# Mutating a nanobody against V-type ATP synthase subunit F

The starting design was a 114-residue nanobody that lay across a mixed helix and strand surface of V-type ATP synthase subunit F from Thermoprotei. Every structure and outcome here comes from a model's predictions rather than from experiment.

Target (possibly a single domain): MMVGLSLDEKFRILELVGVECHVVKSEDEALAAFKNLLGRTEVLVVDEDLYEKLSQAMRREIEDARKPPLIVVIPSFRGPRRVILKELRKAISKAVGVELVVFKDLL

Starting nanobody, numbered sequentially along the chain: QVQLVETGGGLVQPGGSLRLSCTASGFPIRFLVMTWYRQAPGKQRELVAVIMPFDGRTNYTDSVRGRFTISRDNTKNMVYLQMNSLKPEDTAVYYCNVDPLGSWGQGTQVTVSS

Computed backbone of the complex, before any changes:
């Protein structure tokens, strides 16, 4: 299962490729969401802006996790997205060994 | 599962240089924050360098800033650590990893001694 976390509503575009997106309003809410998502997903997708803000806190939280997720970072929504979404979906399907539902032509 | 293999370590004199390589497989590093850590004898593993996947920003622990450079090659799925002006204090096993925490490989030994 792919889960995503962001402060930016544009991140919800990833729902089109089967990412369960959690978009929150603050860094504190994002960290709380991150803690809740530990142990619930094998892959967690975040945008680069959020990662930069929370990376130290994420490191601290993940030290005690039994099965920490792979943190996959995508660019912030200021540039081209479409090619990256196809590439990301393919890479994640291969990494987790599960074929994702094919969704023809992302945005 | 991302598999990481570190190479390029060795014995070098103070003031010398080494370039470490990390070969990643199982997932494109294009989407990953990549790191180097090191562990000296009798000490805890410490973060050395970080590279962001898209904006290219890097960060370093203070003791290596200005001497070490992390870089990446997304087409080869490789991460590098260029280590210049090496000091005996840099002696350690060096590991690459996926931030915030992935699986550890065997690492590569760097020994700096006269």
């Amino acid at each position: 299962m792919m889960v995503g976390l962001s402060l930016d509503e544009k991140f919800r575009i990833l729902e089109l490729v089967g990412v369960e997106c959690h978009v929150v309003k603050s860094e504190d809410e994002a960290l709380a969401a991150f803690k809740n998502l530990l142990g619930r997903t094998e892959v967690l997708v975040v945008d680069e802006d959020l990662y930069e803000k929370l990376s130290q806190a994420m490191r601290r939280e993940i030290e005690d996790a039994r099965k920490p997720p792979l943190i996959v970072v995508i660019p912030s929504f200021r540039g081209p997205r479409r090619v990256i979404l196809k590439e990301l979906r393919k890479a994640i399907s291969k990494a987790v060994g599960v074929e994702l539902v094919v969704f023809k032509d992302l945005l | 599962q991302v598999q990481l293999v570190e190479t390029g370590g060795g014995l070098v004199q103070p003031g010398g240089s080494l370039r470490l390589s990390c070969t990643a497989s199982g997932f494109p590093i294009r989407f990953l924050v990549m790191t180097w850590y090191r562990q000296a004898p009798g000490k805890q593993r410490e973060l050395v360098a970080v590279i962001m996947p898209f904006d290219g920003r890097t960060n370093y622990t203070d003791s290596v800033r200005g001497r070490f450079t992390i870089s990446r090659d997304n087409t080869k799925n490789m991460v590098y650590l260029q280590m210049n002006s090496l000091k005996p204090e840099d002696t350690a096993v060096y590991y690459c990893n996926v931030d915030p925490l992935g699986s550890w490989g065997q690492g590569t030994q760097v020994t700096v001694s006269s």

In CDR1, F27, F31 and L32 covered a hydrophobic patch around target V72, and the backbone of F31 hydrogen-bonded to that of target V73. CDR2 faced target E48, Y51 and E52, while D99 and P100 of CDR3 met the helix carrying target Y51 and R59. Each candidate was compared with the best design so far, the parent sequence.

## D99L

Binder D99 hydrogen-bonded to target Y51 and formed a salt bridge with target R59. Owing to D99L, the complex was predicted to weaken greatly. No reliable pose emerged. Leucine is similar in size but can make neither polar interaction, which probably explained the loss.

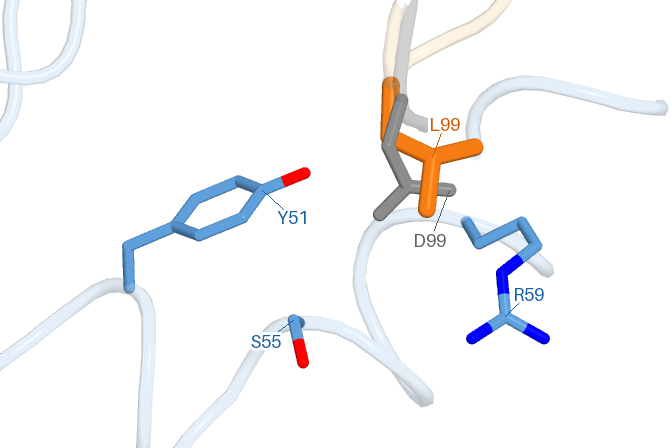
D99L beside target Y51, S55 and R59, with the old side chain gray, the new one orange and target residues blue. These views use one predicted model apiece and draw its polar contacts as dashes; the discussion ignores those that don't recur across predictions.

## F31W and L101E

Binder F31 rested against target V72, I84, E87 and L88, while L101 only grazed target I62 and P68. The predicted effect of F31W with L101E on binding was strongly negative, and the binder could not be placed confidently. A bulkier ring or a new charge could have been responsible.

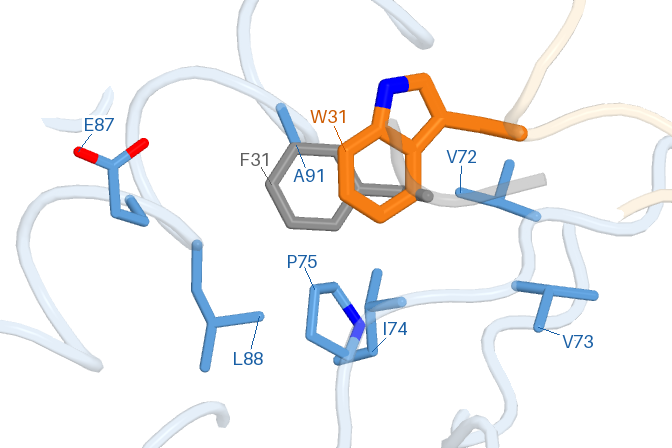
F31W among target V72, V73, I74, P75, E87, L88 and A91.

## F27A and F31D

This pair replaced F31 along with binder F27, which lay on target L70, V72, A91, I92 and A95. After F27A and F31D, the binder was expected to bind far more loosely. The pose became uncertain, plausibly because the hydrophobic patch lost both rings and was offered a carboxylate, though neither mutation was tested alone.

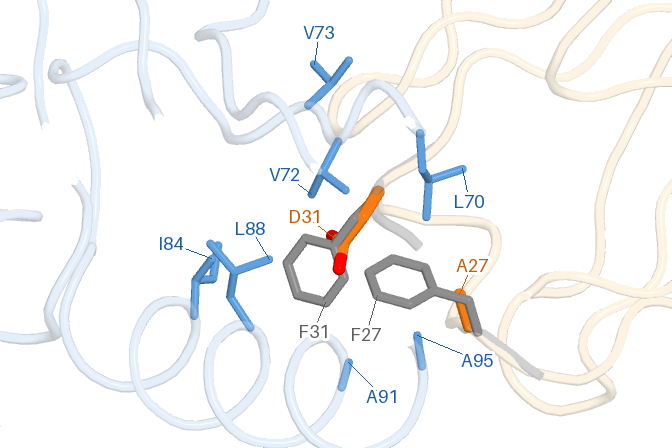
F27A and F31D laid onto the parent's pose, near target L70, V72, V73, I84, L88, A91 and A95.

## F27W

Here the binder's F27 ring on that same patch was enlarged. With F27W, the modelled complex held about as well as before. The indole reached target M2 and V43 but gave up A91 and I92, and CDR2 lost some contact with target E48. Gains and losses may have cancelled, and the parent sequence stayed.

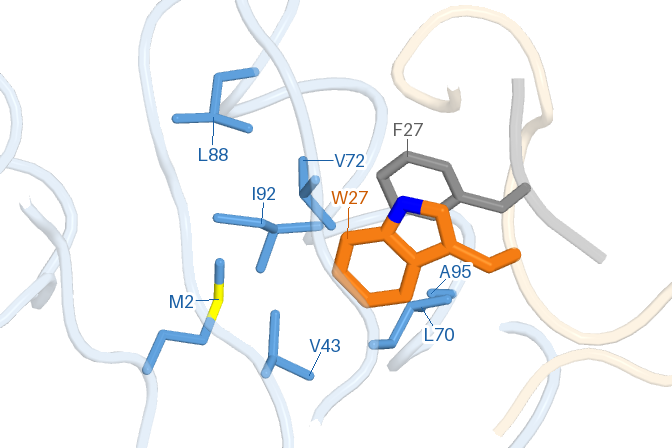
F27W among target M2, V43, L70, V72, L88, I92 and A95.

## F27W and L101G

The same tryptophan was paired with removal of the binder's L101 side chain, which had skimmed target I62 and P68. The computed effect on binding was positive, and this candidate became the parent sequence. W27 touched target M2, V43, L70, V72, A91 and A95, while G101 hardly met the target and CDR2 lost its backbone hydrogen bonds to target E48. Since F27W alone had been neutral, L101G made the difference in this background, perhaps by letting the CDR3 backbone settle.

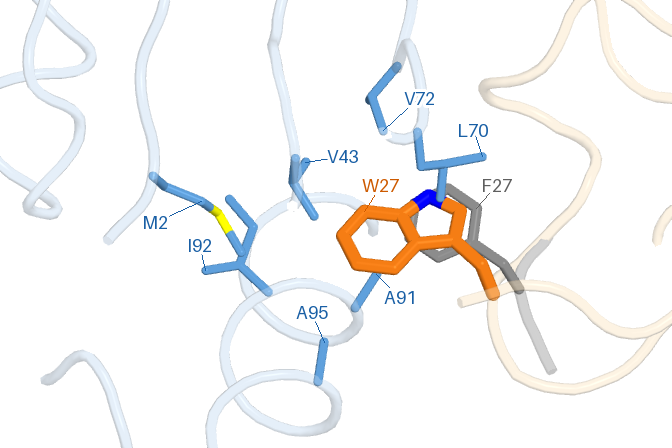
F27W, in the candidate also carrying L101G, among target M2, V43, L70, V72, A91, I92 and A95.

## P100Y

Binder P100 nestled among target Y51, M58, R59, I62 and I71. After P100Y, the binder was predicted to bind more loosely. Tyrosine kept only target R59, against which binder D99 no longer packed. The recess seemed to suit proline's compact, rigid ring better.

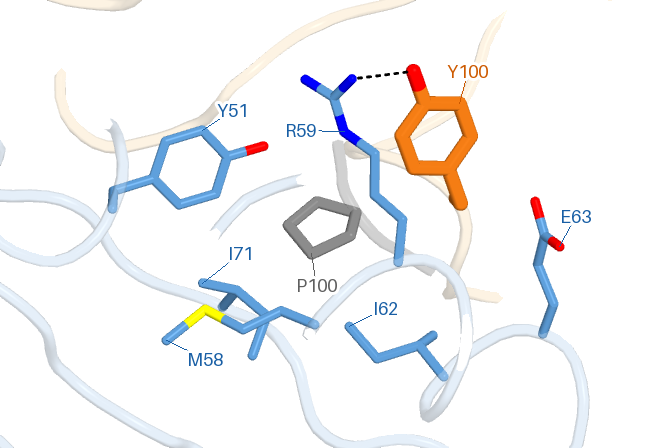
P100Y near target Y51, M58, R59, I62, E63 and I71.

## V50L

V50, in the binder's CDR2, had no consistent contact with the target. Owing to V50L, the modelled complex strengthened, and the mutation was carried forward. Leucine just reached target Y51 and R59. It may have filled a small gap, although such light contact hardly explained the gain.

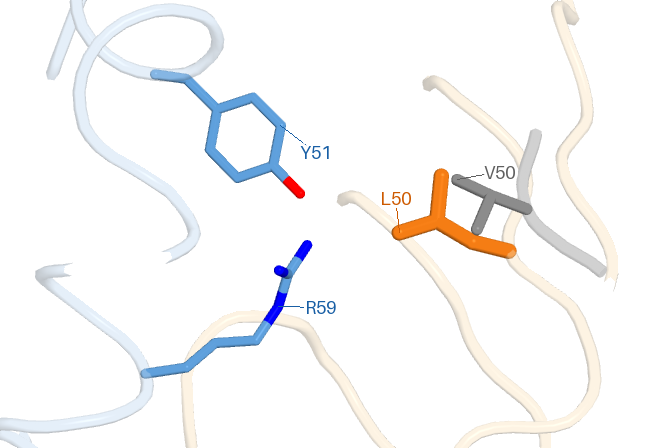
V50L beside target Y51 and R59.

## L50Y

The binder's new L50, brushing target Y51 and R59, was next exchanged for tyrosine. The predicted effect of L50Y on binding was sharply negative. Tyrosine found no lasting contact, binder P100 lost target Y51, and binder D55 came close to the like-charged target E52. The ring may have disturbed the neighbouring loops.

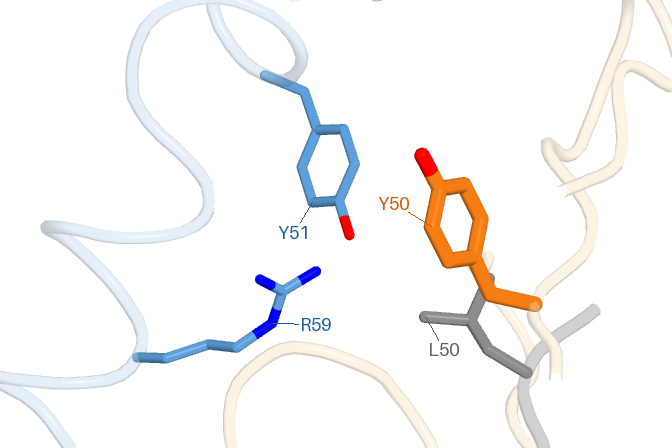
L50Y beside target Y51 and R59.

## L50W

Tryptophan was also tried in place of binder L50 at the edge of target Y51 and R59. After L50W, binding was expected to be looser. The indole made no stable contact either, suggesting a preference for a flexible aliphatic chain. The contacts did not explain why tyrosine had fared worse than this larger ring.

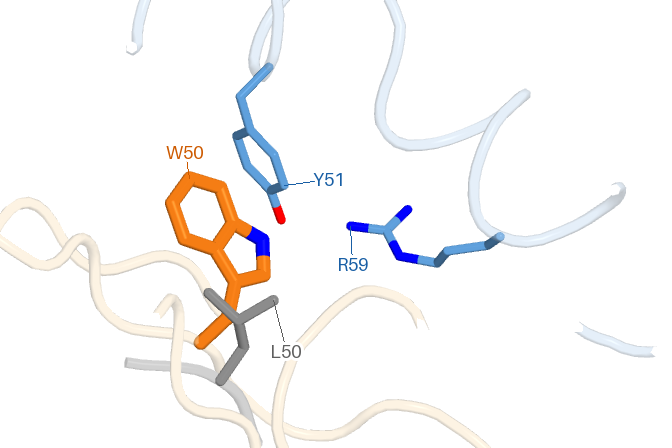
L50W beside target Y51 and R59.

## P100N

This candidate put a small polar residue in the binder's P100 seat among target Y51, M58, R59, I62 and I71. Owing to P100N, the computed complex weakened. Asparagine hydrogen-bonded to target Y51 and kept R59 and I62, but lost M58 and I71, and binder D99 again stopped packing against target R59. Apparently neither the new bond nor contacts gained elsewhere repaid the loss of proline's fit.

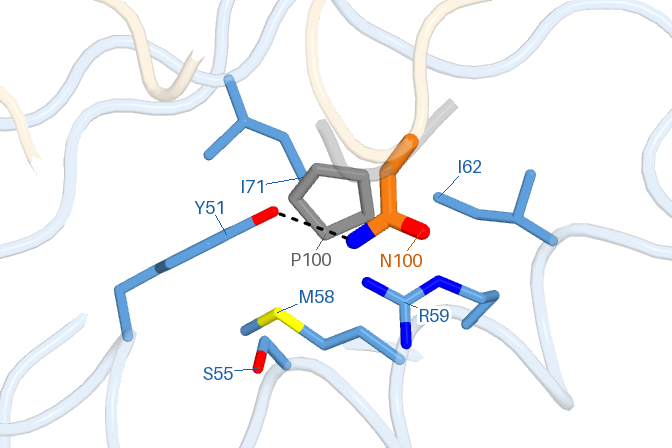
P100N near target Y51, S55, M58, R59, I62 and I71.

## L50V and P100G

Binder L50, lightly touching target Y51 and R59, reverted to valine, while P100 in the adjacent recess became glycine. Their predicted effect on binding was strongly negative. V50 grazed target R59, and G100 only skimmed target I62 and P68 through I71. Undoing an earlier gain and loosening the loop probably both mattered, in unknown proportions.

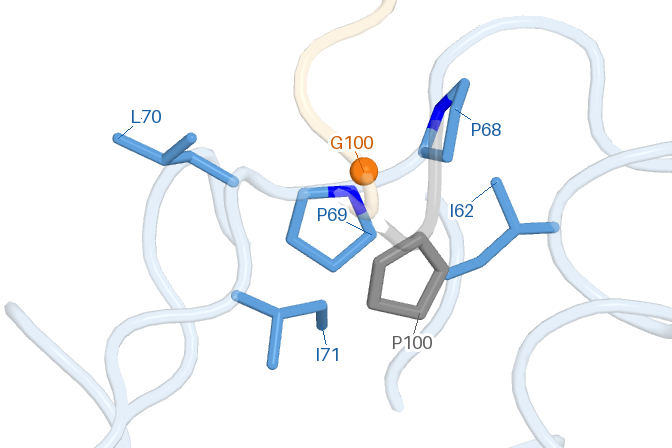
P100G near target I62, P68, P69, L70 and I71, with the old binder laid onto the new pose.

## G102Y

Binder G102 made only glancing contact with target P68. After G102Y, the binder was predicted to bind tighter, and this became the parent sequence. Tyrosine lay against target P69 and L70, and binder V2 regained target L70, although binder P100 lost target Y51. The ring likely helped by covering nonpolar surface that glycine had left open.

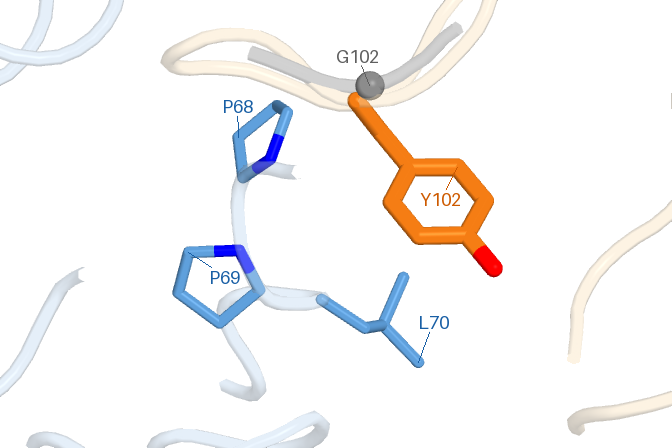
G102Y beside target P68, P69 and L70.

## D99N

Binder D99 still held target Y51 and R59 when its carboxylate was changed to an amide. Owing to D99N, the modelled complex weakened considerably. Asparagine instead hydrogen-bonded to the backbone of target P69 and touched target I71, while binder P100 lost target M58 and I62. With shape nearly unchanged, this pointed to the charge as what anchored the loop.

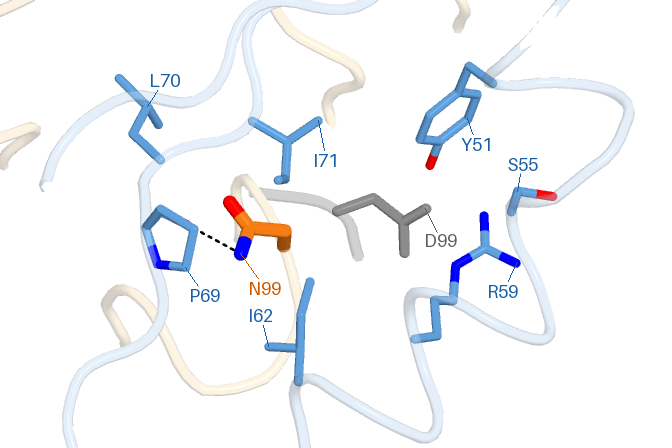
D99N with target Y51, S55, R59, I62, P69, L70 and I71.

## D99Y and P100N

These mutations replaced binder D99, partner of target Y51 and R59, and P100, seated on target M58, R59, I62 and I71. The computed effect on binding was severely negative, with no dependable pose. P100N had been unfavourable in an earlier parent, and losing the salt bridge presumably compounded that.

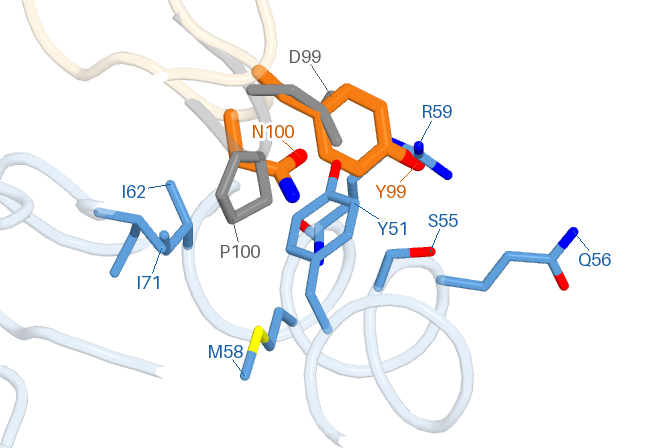
D99Y and P100N laid onto the parent's pose, near target Y51, S55, Q56, M58, R59, I62 and I71.

## G101E

Binder G101 sat at the fringe of target I62, P68 and P69. After G101E, the binder was expected to bind more loosely. Glutamate grazed the same residues, so contacts offered no explanation. Lost backbone freedom would fit both this result and the earlier advantage of glycine over leucine.

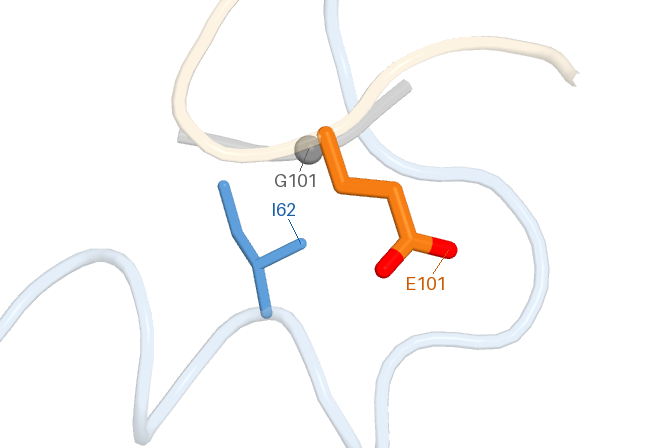
G101E beside target I62.

## P53V and P100E

Binder P53 leaned on target V73, and P100 on target M58, R59, I62 and I71. Owing to P53V and P100E, the complex was predicted to weaken greatly, and no pose could be trusted. A charge in a largely nonpolar recess was a plausible cause, but the valine's part could not be separated.

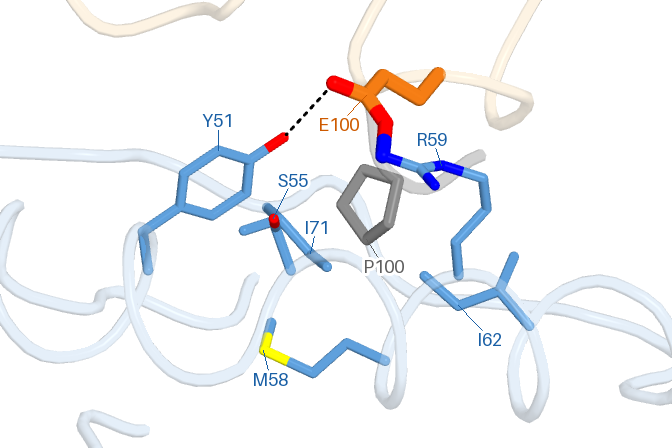
P100E near target Y51, S55, M58, R59, I62 and I71.

## The resulting design and what the target wants

The best design carried F27W, V50L, L101G and G102Y. It was predicted to bind far better than the starting nanobody, with a confidently modelled interface.

Final nanobody: QVQLVETGGGLVQPGGSLRLSCTASGWPIRFLVMTWYRQAPGKQRELVALIMPFDGRTNYTDSVRGRFTISRDNTKNMVYLQMNSLKPEDTAVYYCNVDPGYSWGQGTQVTVSS

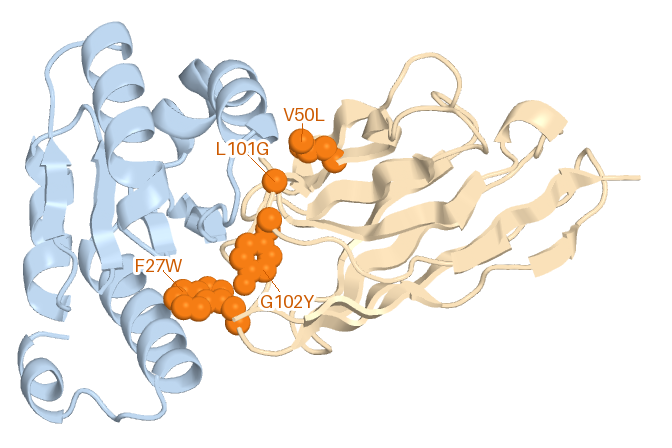
The final complex, with the target pale blue, the binder pale orange and the side chains that differ from the start as orange spheres.

The predictions favoured aromatic cover for the hydrophobic patch around target L70, V72 and A91, supplied by binder W27 and F31 and extended toward target P69 by binder Y102. On the helix side, they favoured aspartate at binder position 99, engaging target Y51 and R59, and proline at 100, fitted against target M58, I62 and I71. At the binder's margins, leucine did best at 50 and glycine at 101.

They argued against neutralising binder D99, replacing P100, putting an aromatic ring at 50 or glutamate at 101, and stripping out the F27 and F31 rings together.